The target is a PqqD family protein from a Thermoprotei archaeon, possibly one domain of it. Its binding site combines an exposed strand, neighbouring helices and a loop. We start from an 87-residue minibinder.

Target: MPLNIFRRKKKKEEGVKKRPQITKEMLLMSKPVRNPTITWEKYPSGEIAVKVKIVKKGKRRDKVYEKKYLLDEVGSFVWNMCDGKHTVNDIISALMEKYKLHRREAEASLLQYLNMLSQRMLIGFMLPKDIIEKASTEETGVESST

Starting binder: QYVFIQMINFLEIIIDLLIEVIELAIKKLINKKPPPKKIKKLKKIKKRIEKIIEYFEKAKKSGESEEVLKEIEEELSEAYEELFEDD

Predicted complex (target, then binder):
Amino acid sequence: MPLNIFRRKKKKEEGVKKRPQITKEMLLMSKPVRNPTITWEKYPSGEIAVKVKIVKKGKRRDKVYEKKYLLDEVGSFVWNMCDGKHTVNDIISALMEKYKLHRREAEASLLQYLNMLSQRMLIGFMLPKDIIEKASTEETGVESST
Amino acid sequence: QYVFIQMINFLEIIIDLLIEVIELAIKKLINKKPPPKKIKKLKKIKKRIEKIIEYFEKAKKSGESEEVLKEIEEELSEAYEELFEDD
Repeated sequence: MPLNIFRRKKKKEEGVKKRPQITKEMLLMSKPVRNPTITWEKYPSGEIAVKVKIVKKGKRRDKVYEKKYLLDEVGSFVWNMCDGKHTVNDIISALMEKYKLHRREAEASLLQYLNMLSQRMLIGFMLPKDIIEKASTEETGVESST
Repeated sequence: QYVFIQMINFLEIIIDLLIEVIELAIKKLINKKPPPKKIKKLKKIKKRIEKIIEYFEKAKKSGESEEVLKEIEEELSEAYEELFEDD
């Protein structure tokens, strides 16, 4: 007898973590976007300083203060493109052109950087809802009208 | 129309990309005579990444993820920089 849905309290056992996993294709179509609560400024050099709130663990009171972290030239270039309008693929293409990188090098370098920004809550990702839903149903790939 | 996702786990994608970059680099160099010493360095970096994979798989099983994911990110970043530092 096939097990029914009673056993699927978490059908995606692999996705138990708080960070959903996506395919590379879905990641490439995502649009990184700067966290709007993050303050940053561009220096005359074109380099960007990002203000990061540092919260000291005070149960009774959290001490909040800001530090500026200077992004290097490449990091500043990418940060400028994290506007919610450029896809990850667009940023890869821009890096390939500007720095004469092969695609896989640009992919590896960008994804390393975006992961670092994401882990620090400096950016998030916009993904079209229909792309996610379509990927789930299209795994059968049965009826596609030409 | 859009779903905002604050954090996405794509470390496995990064790991796969780094391995692919290294393997392509070795493949390009292994046909040269004599083979450059860089091949040995690339194999070393690949082994470093493979150890990161083992650690990542253990972390998935234990469920502790945020601090461990940060460590994995740092190790991957170091491997990436080492890959590019050769002149």

The binder's first strand pairs with the target's F125 and L127. A loop passes the target's R19, and the first helix lies across its L27, L111 and R104. Each step modifies the baseline, our best design so far. All structures and binding effects here are computed predictions, not experimental results.

## Step 1: Q6K+N9D+F10L

The binder's Q6 hydrogen-bonds to the target's I123 backbone, N9 to its P20 backbone, and F10 contacts its L27, L111, L114, N115 and F125. Together, the replacements are expected to hurt. The binder shifts: D9 touches the target's I22, L10 keeps only L27 and F125, and K6 approaches the like-charged R19. Repulsion and lost contacts could both contribute.

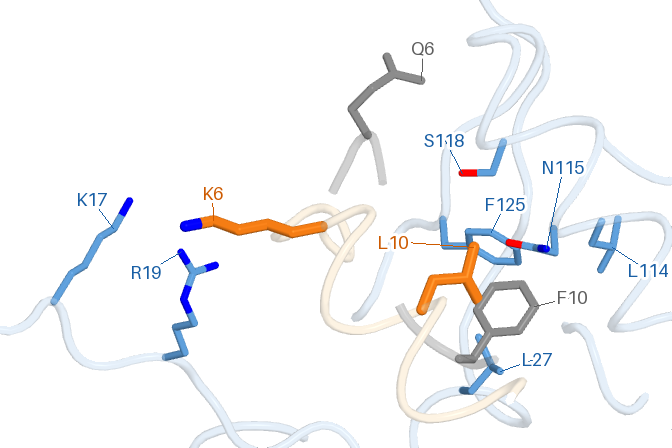
F10L and Q6K near the target's R19, L27 and F125, with old side chains gray, new ones orange and target residues blue. Each close-up shows one of several predicted models, with close polar atoms joined by dashes; only those that persist from model to model count as bonds in the text.

## Step 2: N9D

Now take N9D alone. Besides its backbone bond, the binder's N9 touches the target's R19 and Q21. The predicted effect is negative. D9 only grazes R19 and I22, the backbone bond disappears, and the binder shifts. This loop seems to prefer the neutral amide, despite the nearby arginine.

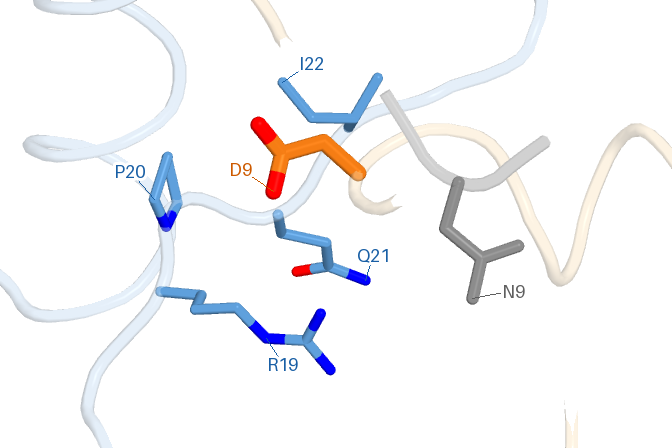
N9D beside the target's R19, P20, Q21 and I22.

## Step 3: I14M

The binder's I14 rests against the target's L111, Q112 and N115. Methionine is expected to hurt badly. No reliable complex emerges, so we can only infer that the compact, branched isoleucine fits better than a longer, flexible chain.

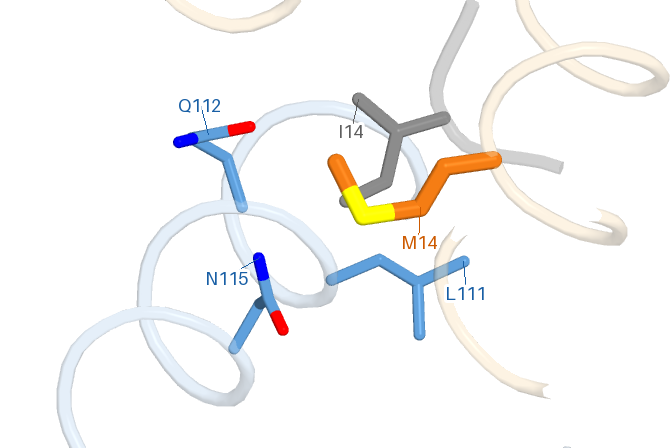
I14M with the target's L111, Q112 and N115.

## Step 4: F10M

The binder's F10 occupies the largely hydrophobic patch around the target's L27, L111, L114 and F125. This replacement is expected to help, and it enters the baseline. M10 touches L27, N115 and F125. A shorter contact list does not explain the gain; perhaps methionine adapts more easily than a rigid ring.

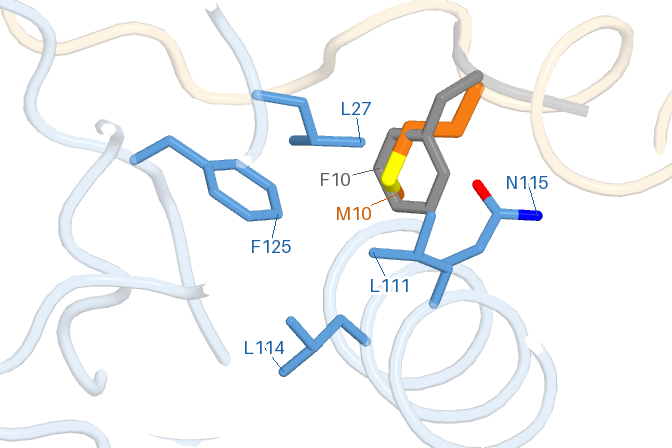
F10M among the target's L27, L111, L114, N115 and F125.

## Step 5: M7N

In this baseline, the binder's M7 touches the target's R19 and Q119. The predicted effect is neutral, so methionine stays. N7 retains R19 and hydrogen-bonds to S118, perhaps an even trade for the Q119 contact.

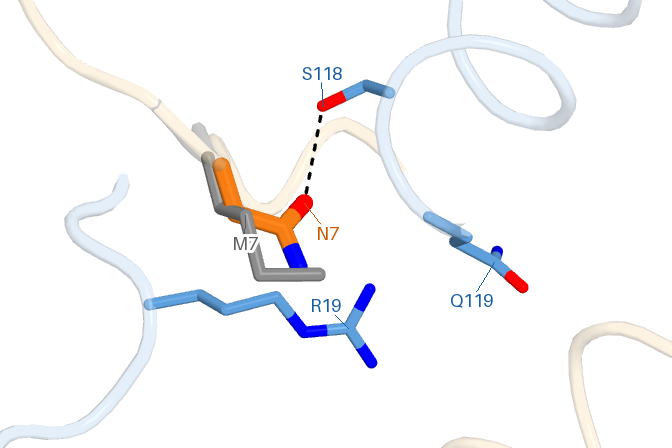
M7N near the target's R19, S118 and Q119.

## Step 6: M7F+I14N+E73L

The binder's M7 and E73 both touch the target's Q119, while I14 meets its L111, Q112 and N115. The predicted effect is strongly negative, with no dependable binding geometry. Putting a polar amide against L111 may be costly, but these replacements cannot be separated.

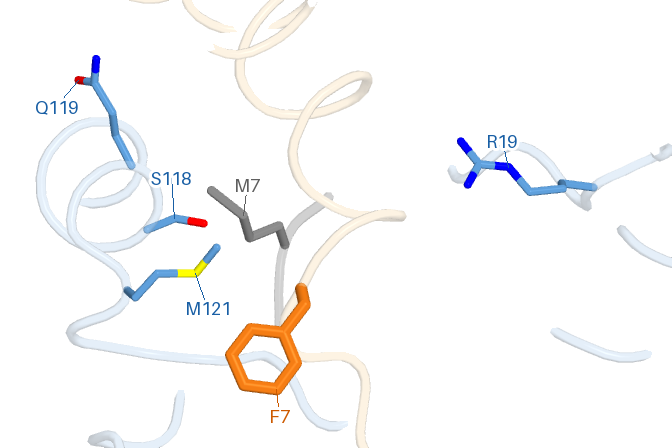
M7F near the target's R19, S118, Q119 and M121.

## Step 7: F4Y+L11F+E20A

The binder's F4 lies against the target's V33, G124 and M126; L11 brushes its N115, and E20 forms a salt bridge with its R104. We expect this combination to hurt severely. The complex becomes uncertain. Alanine cannot form that bridge, though either new ring might also interfere.

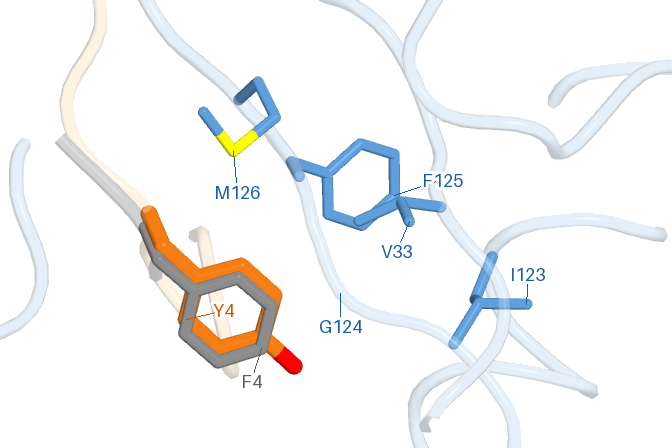
F4Y with the target's V33, G124 and M126.

## Step 8: F4L+I13V+E20V

These replacements involve the binder's F4 and E20 again, plus I13, which touches the target's K24 and L27. They are expected to hurt. L4 trades the target's V33 for F125, V13 loses L27, and V20 touches R104 without a salt bridge. Any of these losses could matter.

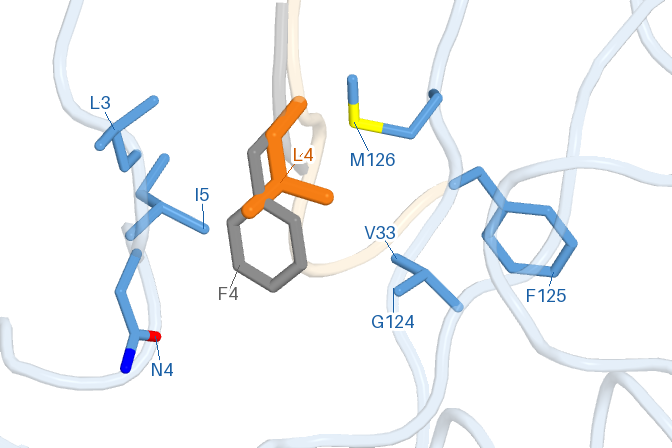
F4L beside the target's V33, G124, F125 and M126.

## Step 9: E73A

From the binder's third helix, E73 reaches the target's Q119. Alanine has a large negative predicted effect and leaves the binder without a credible placement. That modest contact hardly explains it, although glutamate's reach or charge may matter.

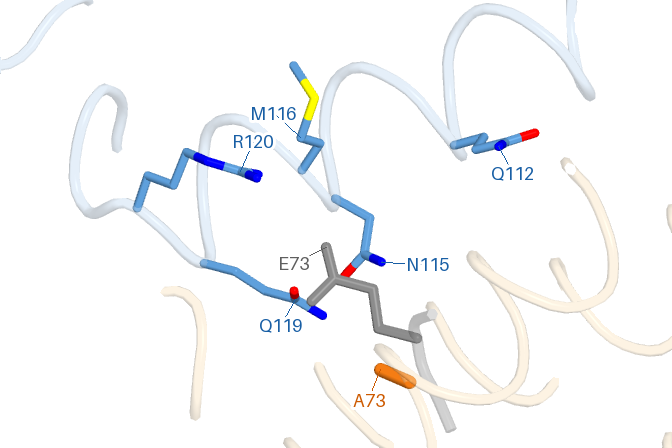
E73A near the target's Q112, Q119 and R120.

## Step 10: L17F

The binder's L17 nestles against the target's E107, A108 and L111. Phenylalanine is expected to do considerable harm. No trustworthy arrangement is found, possibly because the ring is too bulky for this close meeting of helices.

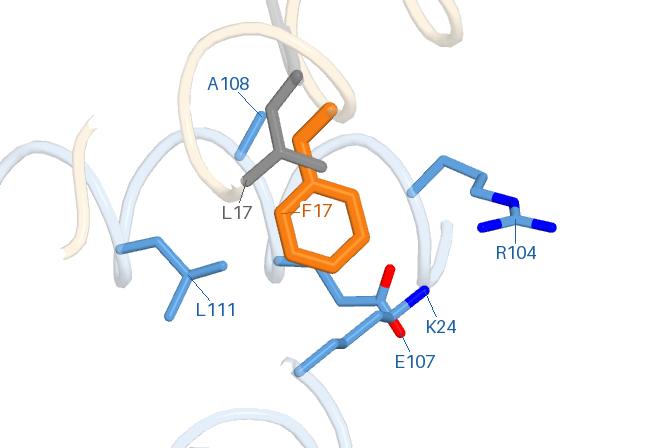
L17F facing the target's E107, A108 and L111.

## Step 11: S77T

The binder's S77 makes glancing contact with the target's Q112. Predicted binding is essentially unchanged, and we keep serine. T77 hydrogen-bonds to Q112, but that may gain little over bonding with water.

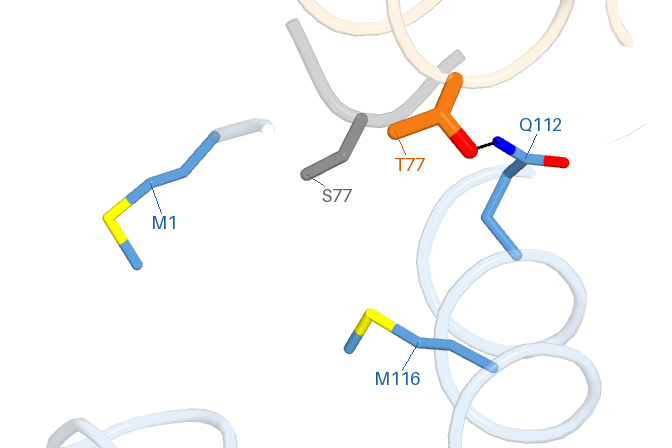
S77T near the target's Q112 and M116.

## Step 12: M7R+I13V+E20L

Here the binder's M7 contacts the target's R19 and Q119, I13 its K24 and L27, and E20 its R104. The predicted effect is sharply negative, and the binding mode is unresolved. Arginine might repel R19, valine offers less surface, and leucine cannot pair charges with R104; their shares are unknown.

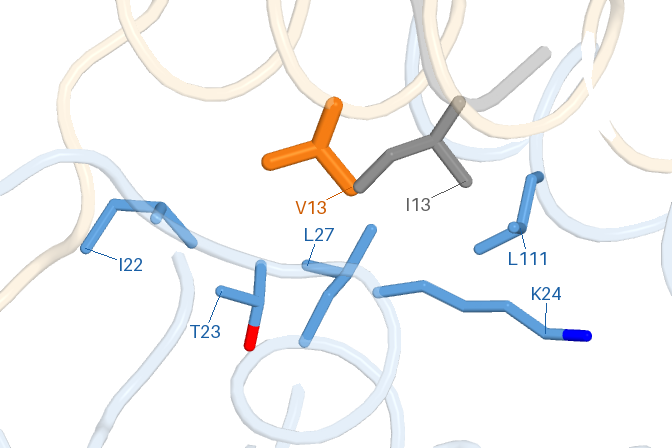
I13V beside the target's T23, K24 and L27.

## Step 13: V21A

The binder's V21 touches the target's R104. Alanine is expected to make little difference, and the baseline stands. A21 has no persistent target contact, while the binder's E73 and S77 gain hydrogen bonds to the target's Q112. Valine's contact looks dispensable, or compensated.

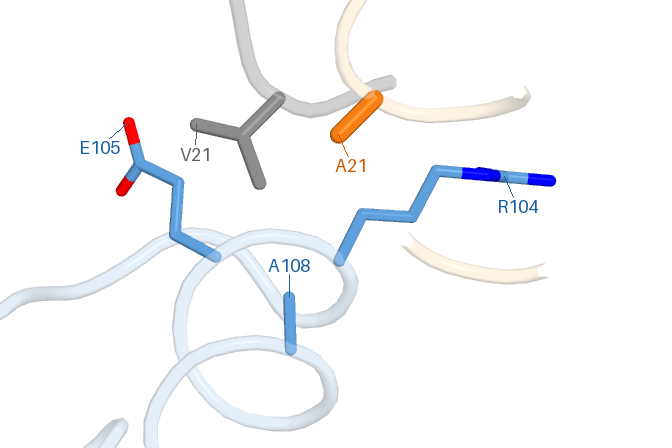
V21A near the target's R104, E105 and A108.

## Step 14: M7T

We return to the binder's M7, beside the target's R19 and Q119. Threonine leaves the prediction about level and is not retained. T7 touches S118 instead. Like asparagine, it suggests that this position accommodates small polar residues.

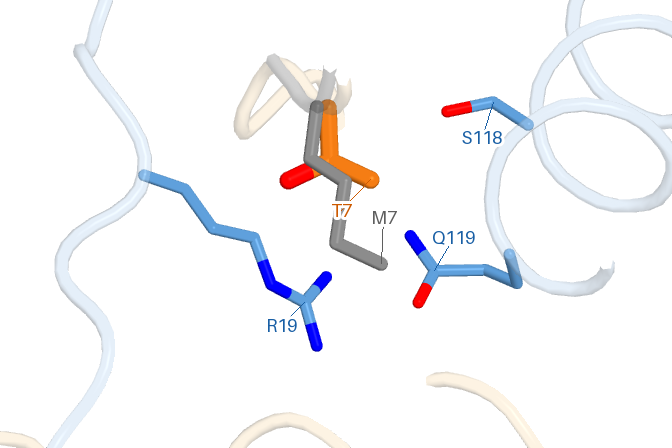
M7T with the target's R19, S118 and Q119.

## Step 15: Q6W+I14K+E20D

The binder's Q6 touches the target's M121 and hydrogen-bonds with its S118 and I123; I14 contacts its L111, and E20 its R104. The set is expected to hurt greatly. With no convincing complex to inspect, tryptophan's bulk, lysine's charge and aspartate's shorter reach all remain possible causes.

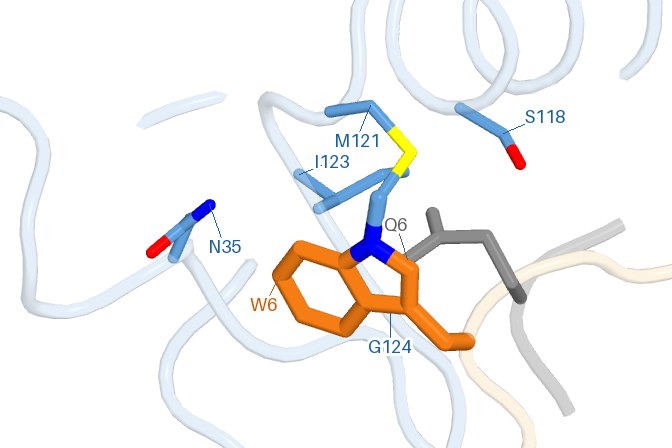
Q6W near the target's S118, M121 and I123.

## Step 16: I5V+Q6P+A25G

The binder's I5 touches the target's P20 and L127 and pairs backbones with its F125. The binder's Q6 bonds to S118 and I123, while A25 has no lasting target contact. The predicted effect is strongly positive, and all three join the baseline.

V5 keeps F125 and L127, P6 skims S118, I123 and G124, and G25 stays clear. The binder's L18 now touches the target's Q112, and its E73 and S77 hydrogen-bond there. Proline may preshape the loop, but no replacement can claim the credit alone.

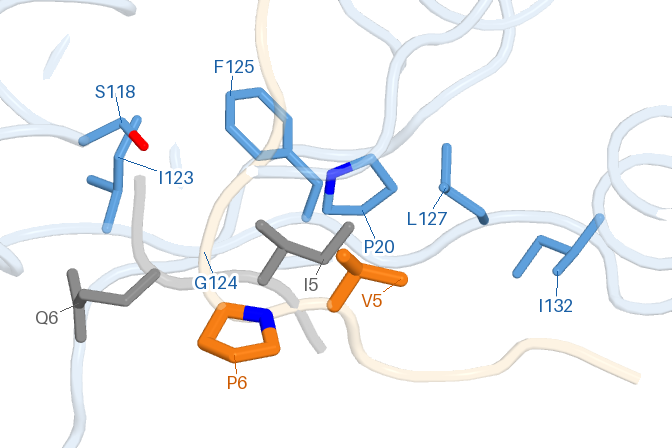
I5V and Q6P near the target's P20, S118, I123, F125 and L127.

## Step 17: E12Q

The binder's E12 lightly touches the target's Q21. Glutamine is expected to hurt, so it is set aside. Q12 makes no stable contact, and others rearrange, with the binder's L18 leaving the target's Q112. Local contacts explain little; losing negative charge near a basic target may contribute.

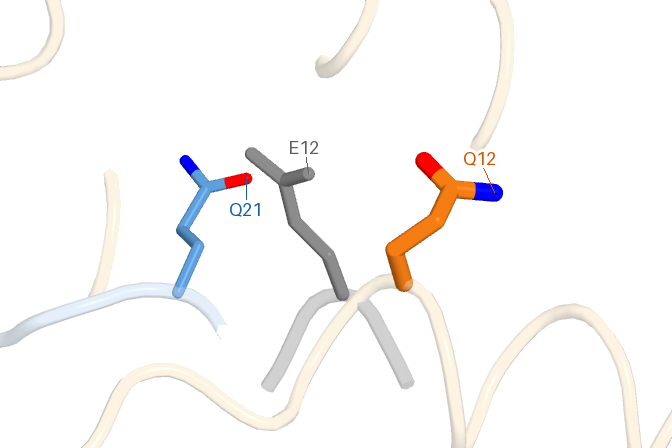
E12Q beside the target's Q21.

## What the target favors

The best design comes from step 16 and carries I5V+Q6P+F10M+A25G. Its interface is confidently modelled, and its predicted binding is far better than the start's.

Final binder: QYVFVPMINMLEIIIDLLIEVIELGIKKLINKKPPPKKIKKLKKIKKRIEKIIEYFEKAKKSGESEEVLKEIEEELSEAYEELFEDD

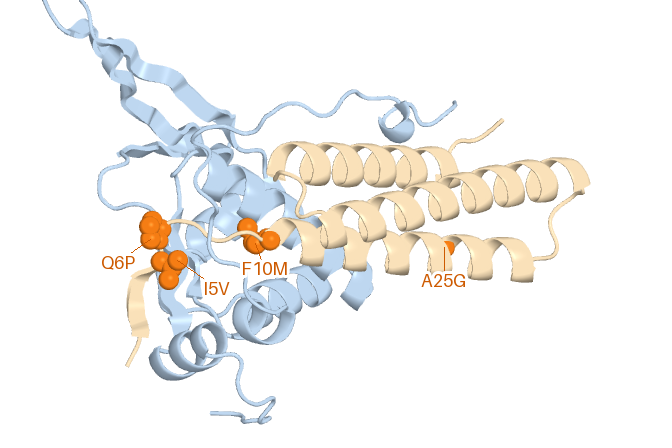
The final complex, with the target pale blue, the binder pale orange and side chains that differ from the start as orange spheres.

The predictions favor a binder strand whose V3 and V5 pair with the target's L127 and F125, with hydrophobic F4 alongside. In the binder's loop, they favor neutral N9 over aspartate and tolerate small polar residues at 7. P6 is supported only together with V5 and G25.

Along the binder's first helix, they favor well-fitted hydrophobic side chains: flexible M10 against the target's L27 and F125, and branched I14 and L17 against its L111. Avoid methionine at 14 and phenylalanine at 17; position 21 tolerates alanine.

Finally, they favor keeping the binder's glutamates at 12 and 73, the latter now bonded to the target's Q112. Keeping the binder's I13 against L27 and its E20 paired with R104 also looks prudent, though both were only replaced in combinations.